# Mutating a minibinder against human Stonin-2

Target, Stonin-2 (STON2): EEEITVDVRDEFSGIVSKGDNQILQHHVLTRIHILSFLSGLAECRLGLNDILVKGNEIVLRQDIMPTTTTKWIKLHECRFHGCVDEDVFHNSRVILFNPLDACRFELMRFRTVFAEKTLPFTLRTATSVNGAEVEVQSWLRMSTGFSANRDPLTQVPCENVMIRYPVPSEWVKNFRRESVLGEKSLKAKVNRGASFGSTSVSGSEPVMRVTLGTAKYEHAFNSIVWRINRLPDKNSASGHPHCFFCHLELGSDREVPSRFANHVNVEFSMPTTSASKASVRSISVEDKTDVRKWVNYSAHYSYQVALGSIW

Starting binder: KTKTVELKVEGMDGPSKEAFRDAMKILEALSKLPGVEYVRVFIEDGTVYVIYDPSKTSPEEIIKAIEEAGFKAELVSVEEK

This is the structural model for those sequences.
Amino acid sequence: EEEITVDVRDEFSGIVSKGDNQILQHHVLTRIHILSFLSGLAECRLGLNDILVKGNEIVLRQDIMPTTTTKWIKLHECRFHGCVDEDVFHNSRVILFNPLDACRFELMRFRTVFAEKTLPFTLRTATSVNGAEVEVQSWLRMSTGFSANRDPLTQVPCENVMIRYPVPSEWVKNFRRESVLGEKSLKAKVNRGASFGSTSVSGSEPVMRVTLGTAKYEHAFNSIVWRINRLPDKNSASGHPHCFFCHLELGSDREVPSRFANHVNVEFSMPTTSASKASVRSISVEDKTDVRKWVNYSAHYSYQVALGSIW
Amino acid sequence: KTKTVELKVEGMDGPSKEAFRDAMKILEALSKLPGVEYVRVFIEDGTVYVIYDPSKTSPEEIIKAIEEAGFKAELVSVEEK
Repeated sequence: EEEITVDVRDEFSGIVSKGDNQILQHHVLTRIHILSFLSGLAECRLGLNDILVKGNEIVLRQDIMPTTTTKWIKLHECRFHGCVDEDVFHNSRVILFNPLDACRFELMRFRTVFAEKTLPFTLRTATSVNGAEVEVQSWLRMSTGFSANRDPLTQVPCENVMIRYPVPSEWVKNFRRESVLGEKSLKAKVNRGASFGSTSVSGSEPVMRVTLGTAKYEHAFNSIVWRINRLPDKNSASGHPHCFFCHLELGSDREVPSRFANHVNVEFSMPTTSASKASVRSISVEDKTDVRKWVNYSAHYSYQVALGSIW
Repeated sequence: KTKTVELKVEGMDGPSKEAFRDAMKILEALSKLPGVEYVRVFIEDGTVYVIYDPSKTSPEEIIKAIEEAGFKAELVSVEEK
């Protein structure tokens, strides 16, 4: 059974501002993978929304893929698998290749830019330091067009959201036990109003609370990690922030280390979409008319929220 | 203000290397013609759409450029944008 699958994956990286998460700098790396099951000599053409081919299209009507965007993008620093005829690309911007059969491989990669004005959510973070006590609060709000009230047909979720709050190694040495840091949603008792105030009276154990997902200290990252499986949360009220709170009490060390990180790391994936609006416009297989063609899009985001001050 | 001309180029009958090569020659020939803004070639039947500036070129000049490249083209229709 003859088929070809094209996987388009965008990898967004960058730095955003502290309050409104404006993108201060960023990069998008796009990788395109092919998995094909084609008989005989299988010479293929891949048509992307490359701005340098805008206005010069050679197509079969049967090869046109569903439109995913009206945008045309600039492809920088293209790199190709050896099965691609690079001379043809350099002379004409045509991506002509003979795929490896039954083997998923990277056809090409290139750099481009983020195609939207805003990220799917904003993360506002406030910190306070009072002697040996550190409090961190974050408010996560879905951006316009990404809330739970959005039409489900157009809603693309953020999945496996991970927000990492770096904890200097000096602070970890001052904790009683690491498990106390990385765990505890004490909601059963705290929901009755014996909240954060009672912890300051009874002792020095760290308190971490979230209104969505989980939070714990993770040694692999040297960070307190807030994890959320999916945003927006199912049935969440529009405009409602999702909150993170952490209270740390350092032992005998009352100073914030000079090497304290001035950022929060944010990481998540978005299925069925691209960060750059890279899009497959056509897939041609020479001398064949009955090839099943699939295109998959996904985006992975990994960026820092610059706090600009003591954590 | 632009117009669209639809042409039929003989000899294109499907997705062959010859058809792609011929389409590339047509695109190259038309890229040299002032006033041509967009070309789409359907290689399954030789249909060619050209968006052009009528103050700079004409269907007759477009056909002539294709014929000088070695292909026979017939006018099918002209439409305003």

None of these binders has been made or assayed; all structures and binding effects are predictions.

## Variant 1: Asn15 and Ser42

With asparagine in place of Pro15 and serine in place of Phe42, the binder ranks as poorly as before. Neither version docks convincingly, so contacts cannot explain these loop and strand mutations. Both are dropped.

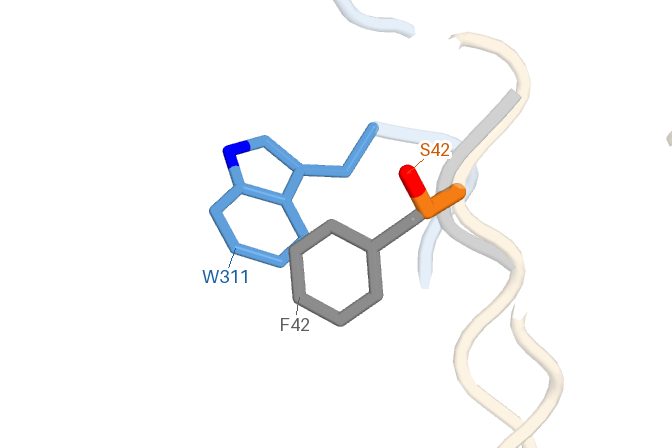
Serine (new, orange) in place of Phe42 (old, gray), with the old binder overlaid on the new pose and target Trp311 in blue. In every panel, a dashed line is a polar contact in that particular model; the discussion ignores those that don't recur across predictions.

## Variant 2: Asn17, Ile24 and Tyr40

Asparagine in place of Lys17, isoleucine in place of Met24 and tyrosine in place of Arg40 leave computed binding equally poor. These changes to the first helix and second strand yield no reliable placement, so the starting design stays.

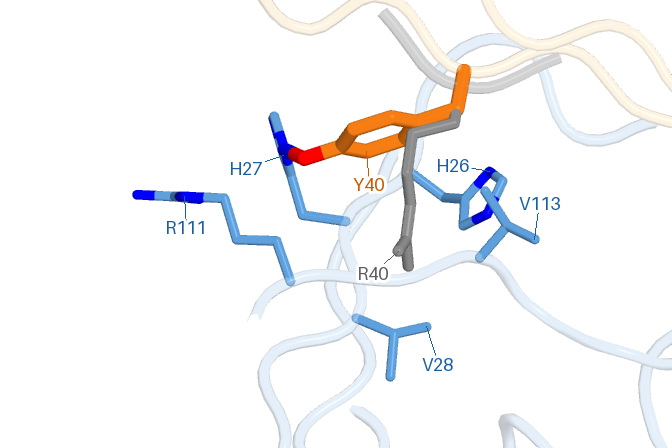
Tyrosine in place of Arg40, binders overlaid, near target His26, His27, Val28 and Arg111.

## Variant 3: Ser38 and Trp42

Serine in place of Tyr38 and tryptophan in place of Phe42, both on the second strand, hardly move the ranking. The binder's position remains uncertain, and neither is kept.

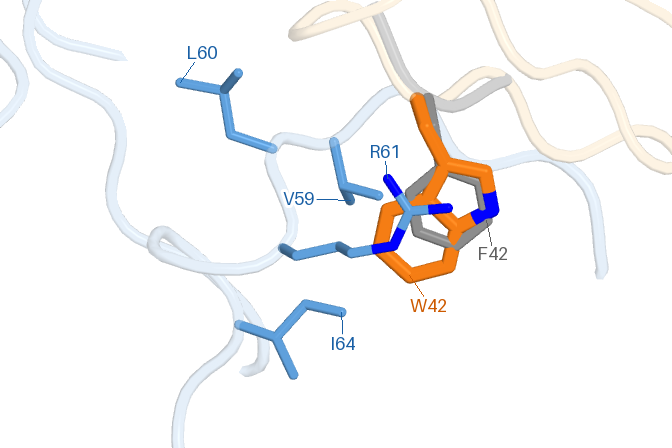
Tryptophan in place of Phe42, near target Val59, Leu60, Arg61 and Ile64.

## Variant 4: Ile24, Ser38 and Phe43

With isoleucine in place of Met24, serine in place of Tyr38 and phenylalanine in place of Ile43, computed binding goes up sharply. A credible interface appears: Ile24 on the helix rests against target Ile58 and Ser92, while the small Ser38 fits against target Gly55. In a binder loop, Phe43 meets the target's hydrophobic Ile58, Val59 and Leu60, forming a backbone hydrogen bond with that valine.

Burying this nonpolar stretch plausibly helps, though no single mutation can be credited. This becomes the best design so far.

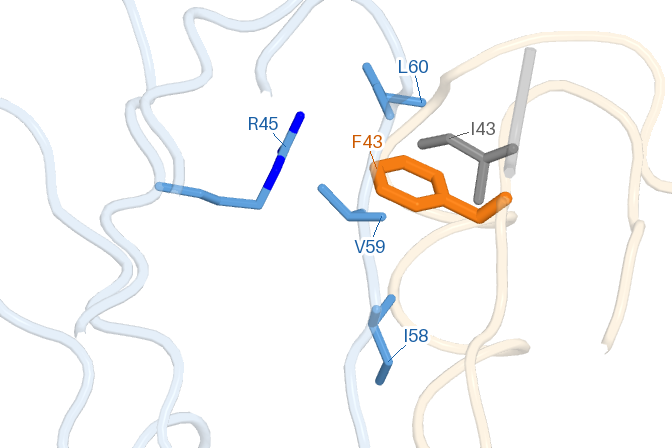
Phenylalanine in place of Ile43, near target Ile58, Val59 and Leu60.

## Variant 5: Glu21, Met27 and Ile43

Glutamate in place of Arg21, methionine in place of Leu27 and isoleucine in place of Phe43 have little predicted effect. Binder position 21 has no lasting contact either way. Met27 additionally reaches target Glu57, but binder positions 24 and 43 lose target Ile58. Gains and losses may cancel, and the variant is set aside.

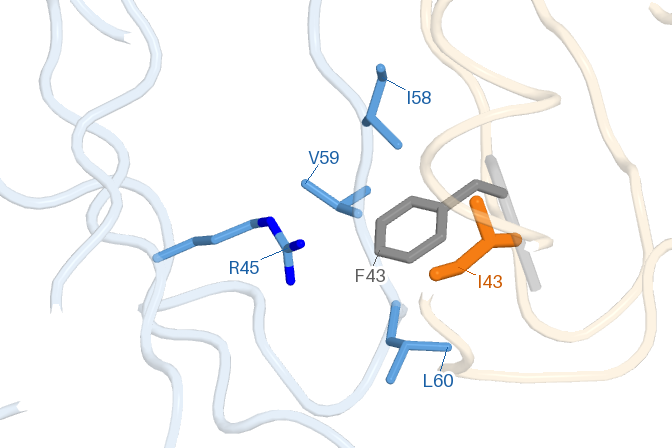
Isoleucine in place of Phe43, near target Ile58, Val59 and Leu60.

## Variant 6: Gln20

Glutamine in place of Phe20 ranks about level with the best design so far. The ring lies against target Arg45, Ile58, Val88 and Val94, whereas glutamine only grazes that arginine. The contacts do not explain why this loss costs so little. The binder keeps Phe20.

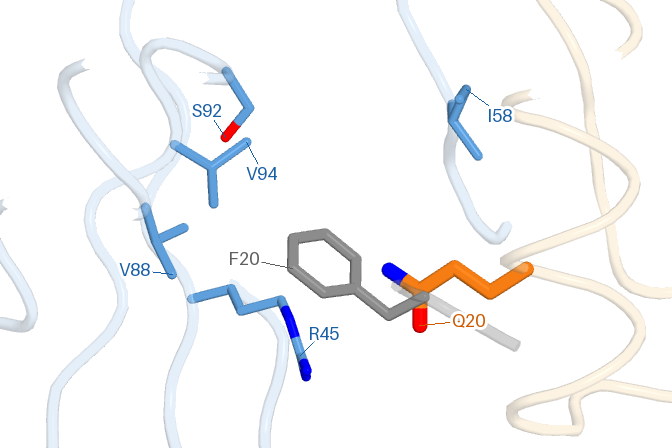
Glutamine in place of Phe20, near target Arg45, Ile58, Val88 and Val94.

## Variant 7: Arg17 and Met27

Arginine in place of Lys17, paired with methionine in place of Leu27, is predicted to strengthen binding. Lysine's salt bridge to target Glu43 disappears, and arginine merely brushes target Glu286. Methionine retains leucine's contacts with target Asn56 and Ile58 and adds Glu57. Its flexible chain may suit this strand, although it brings no net gain in variant 5. Both helix mutations carry forward.

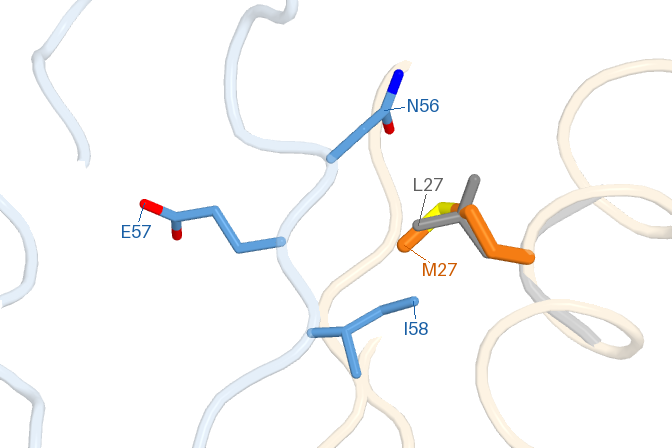
Methionine in place of Leu27, binders overlaid, near target Asn56, Glu57 and Ile58.

## Variant 8: Trp20 and Tyr24

Given tryptophan in place of Phe20 and tyrosine in place of Ile24, computed binding holds steady. Both helix positions still touch target Ile58, with tryptophan also reaching target Arg45 and tyrosine target Ser92. Extra contact is evidently no guarantee of a higher rank, and the pair is not adopted.

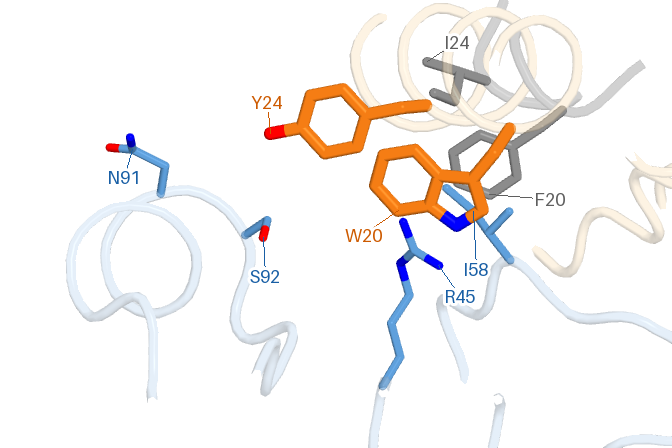
Tryptophan in place of Phe20 and tyrosine in place of Ile24, near target Arg45, Ile58 and Ser92.

## Variant 9: Thr43

With threonine in place of Phe43, the modelled interface deteriorates severely. The backbone hydrogen bond to target Val59 survives, but packing against target Ile58, Val59 and Leu60 vanishes. Binder Pro15 also loses target Leu60. Threonine is probably too small and polar to cover this patch, so phenylalanine stays.

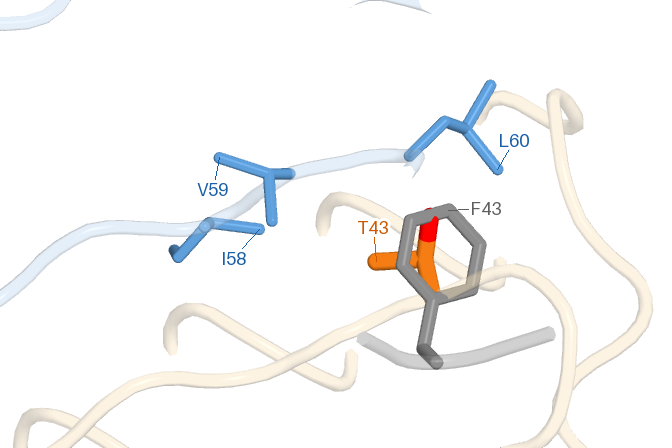
Threonine in place of Phe43, near target Ile58, Val59 and Leu60.

## Variant 10: Thr16, Trp20 and Ile43

A binder with threonine in place of Ser16, tryptophan in place of Phe20 and isoleucine in place of Phe43 ranks higher. Its position 16 makes no persistent contact, while Trp20 adds target Arg45, possibly because a broad ring suits arginine's flat, charged tip. Isoleucine, unlike threonine, still touches target Leu60, and binder Val41 picks up the lost contact with target Ile58.

Trp20 and Ile43 each appear earlier in neutral variants, so the combination may matter. All three mutations are kept.

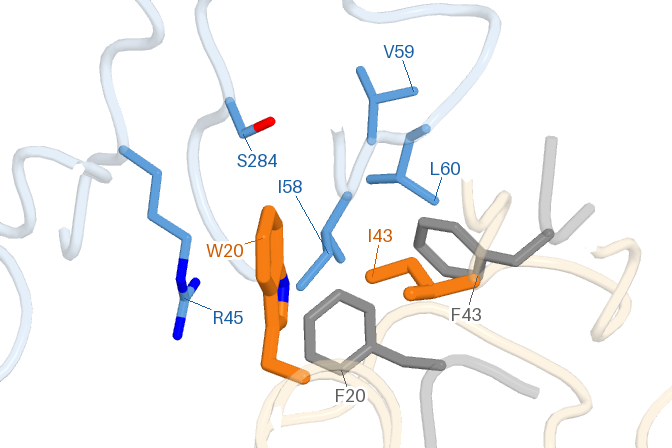
Isoleucine in place of Phe43 and tryptophan in place of Phe20, near target Arg45, Ile58 and Leu60.

## Variant 11: Met24, Gln31, Lys37 and Trp49

This variant puts methionine in place of Ile24, glutamine in place of Ser31, lysine in place of Glu37 and tryptophan in place of Tyr49. The modelled interface improves slightly. Met24 touches target Ser92 as well as Ile58, and Gln31 hydrogen-bonds to target Asn56, which the shorter serine does not engage. Binder position 37 still only skims that asparagine, and position 49 has no stable contact. The helix mutations at 24 and 31 seem the likelier contributors, but all four enter the best design so far.

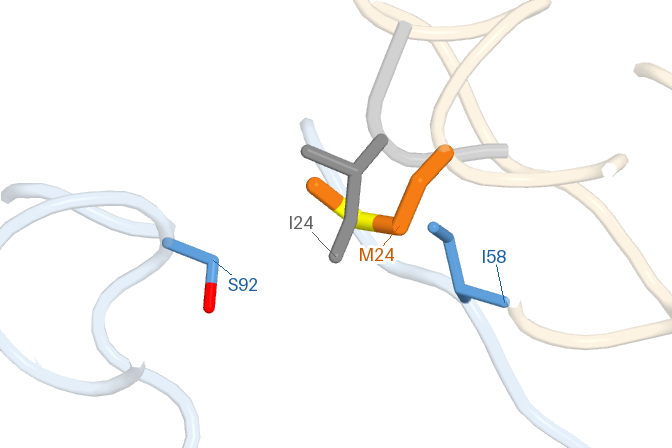
Methionine in place of Ile24, near target Ile58 and Ser92.

## Variant 12: Glu25, Arg28 and Tyr49

Glutamate in place of Lys25, arginine in place of Glu28 and tyrosine in place of Trp49 leave the ranking essentially unchanged. None of these positions consistently touches the target before or after, which may be why two charge reversals are tolerated. The mutations are dropped.

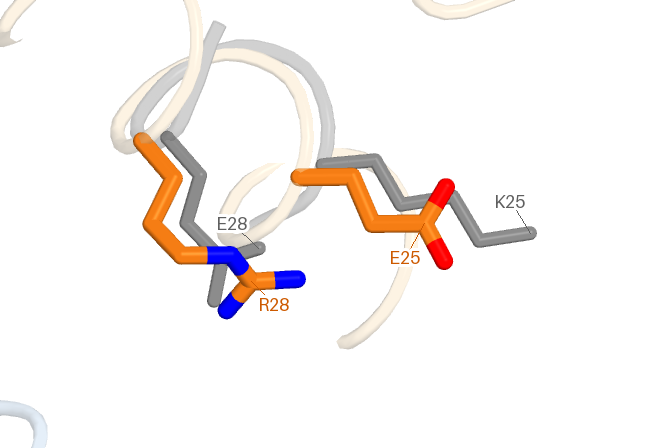
Glutamate in place of Lys25 and arginine in place of Glu28, with no target residue nearby.

## Variant 13: Tyr15 and Tyr49

With tyrosine in place of both Pro15 and Trp49, computed binding goes down a little. Proline touches target Leu60 and Thr289 and makes a backbone hydrogen bond with target Asp287; tyrosine retains only the leucine contact. Since binder position 49 remains unengaged, the loop mutation is the likelier cause. Neither is retained.

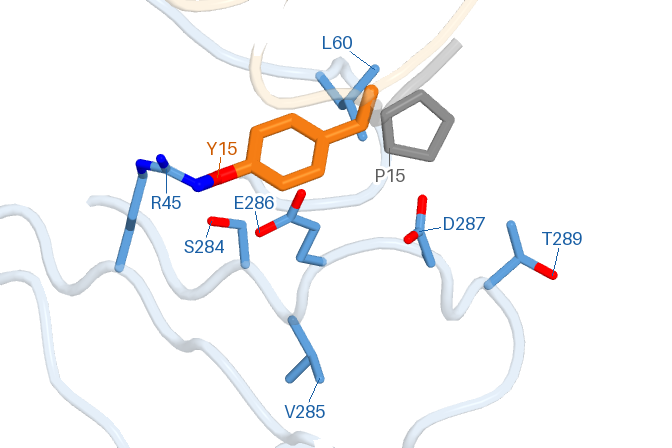
Tyrosine in place of Pro15, near target Leu60, Asp287 and Thr289.

## Variant 14: Glu21, Met43 and Tyr49

Glutamate in place of Arg21, methionine in place of Ile43 and tyrosine in place of Trp49 make little difference to predicted binding. Methionine preserves isoleucine's contacts and adds target Ile58, while binder positions 21 and 49 stay unengaged. Binder Arg17 loses a salt bridge to target Glu286, perhaps offsetting that gain. The variant is not adopted.

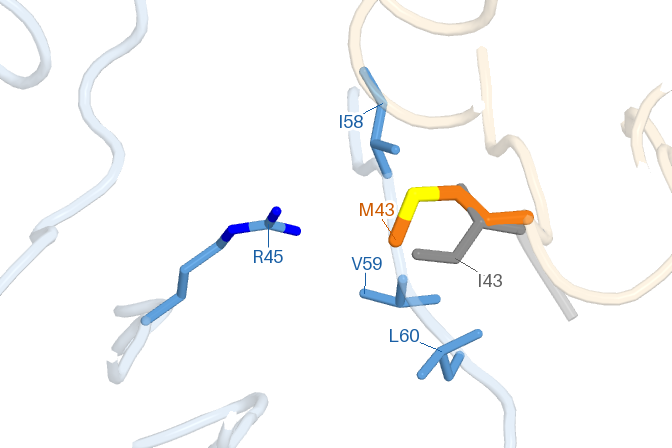
Methionine in place of Ile43, near target Ile58, Val59 and Leu60.

## What Stonin-2 wants from a binder

Variant 11 is the overall best, ranking far above the start, with a moderately confident predicted interface.

Its sequence: KTKTVELKVEGMDGPTREAWRDAMKIMEALQKLPGVKSVRVFIEDGTVWVIYDPSKTSPEEIIKAIEEAGFKAELVSVEEK

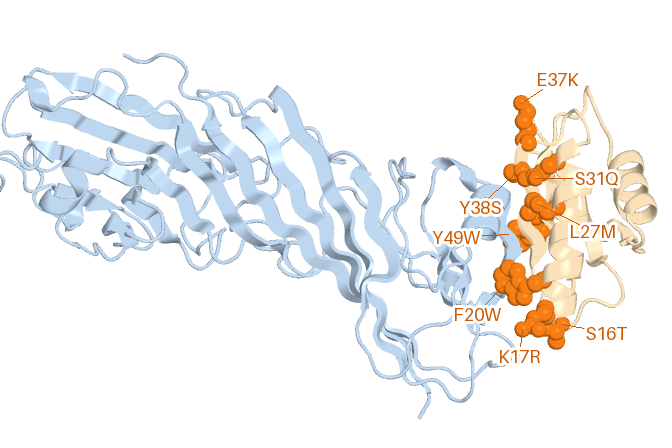
The final complex, target pale blue and binder pale orange, with side chains that differ from the start as orange spheres.

The predictions favor a binder that pairs its backbone with target Gly55 to Val59, here through positions 39, 41 and 43. Binder position 43 needs a hydrophobic side chain beside target Leu60: phenylalanine, isoleucine and methionine all serve. The binder's Trp20, Met24 and Met27 cover target Ile58 with largely nonpolar surface, although position 20 also tolerates glutamine.

Around this core, the favored model has a small Ser38 against target Gly55 and Gln31 bonded to target Asn56. Salt bridges link binder Arg17 to target Glu43 and Glu286, binder Arg40 to target Glu57, and binder Glu44 and Asp45 to target Arg61, though their separate contributions are untested. The predictions argue most strongly against a small polar residue at binder position 43, and more tentatively against a bulky replacement for its Pro15.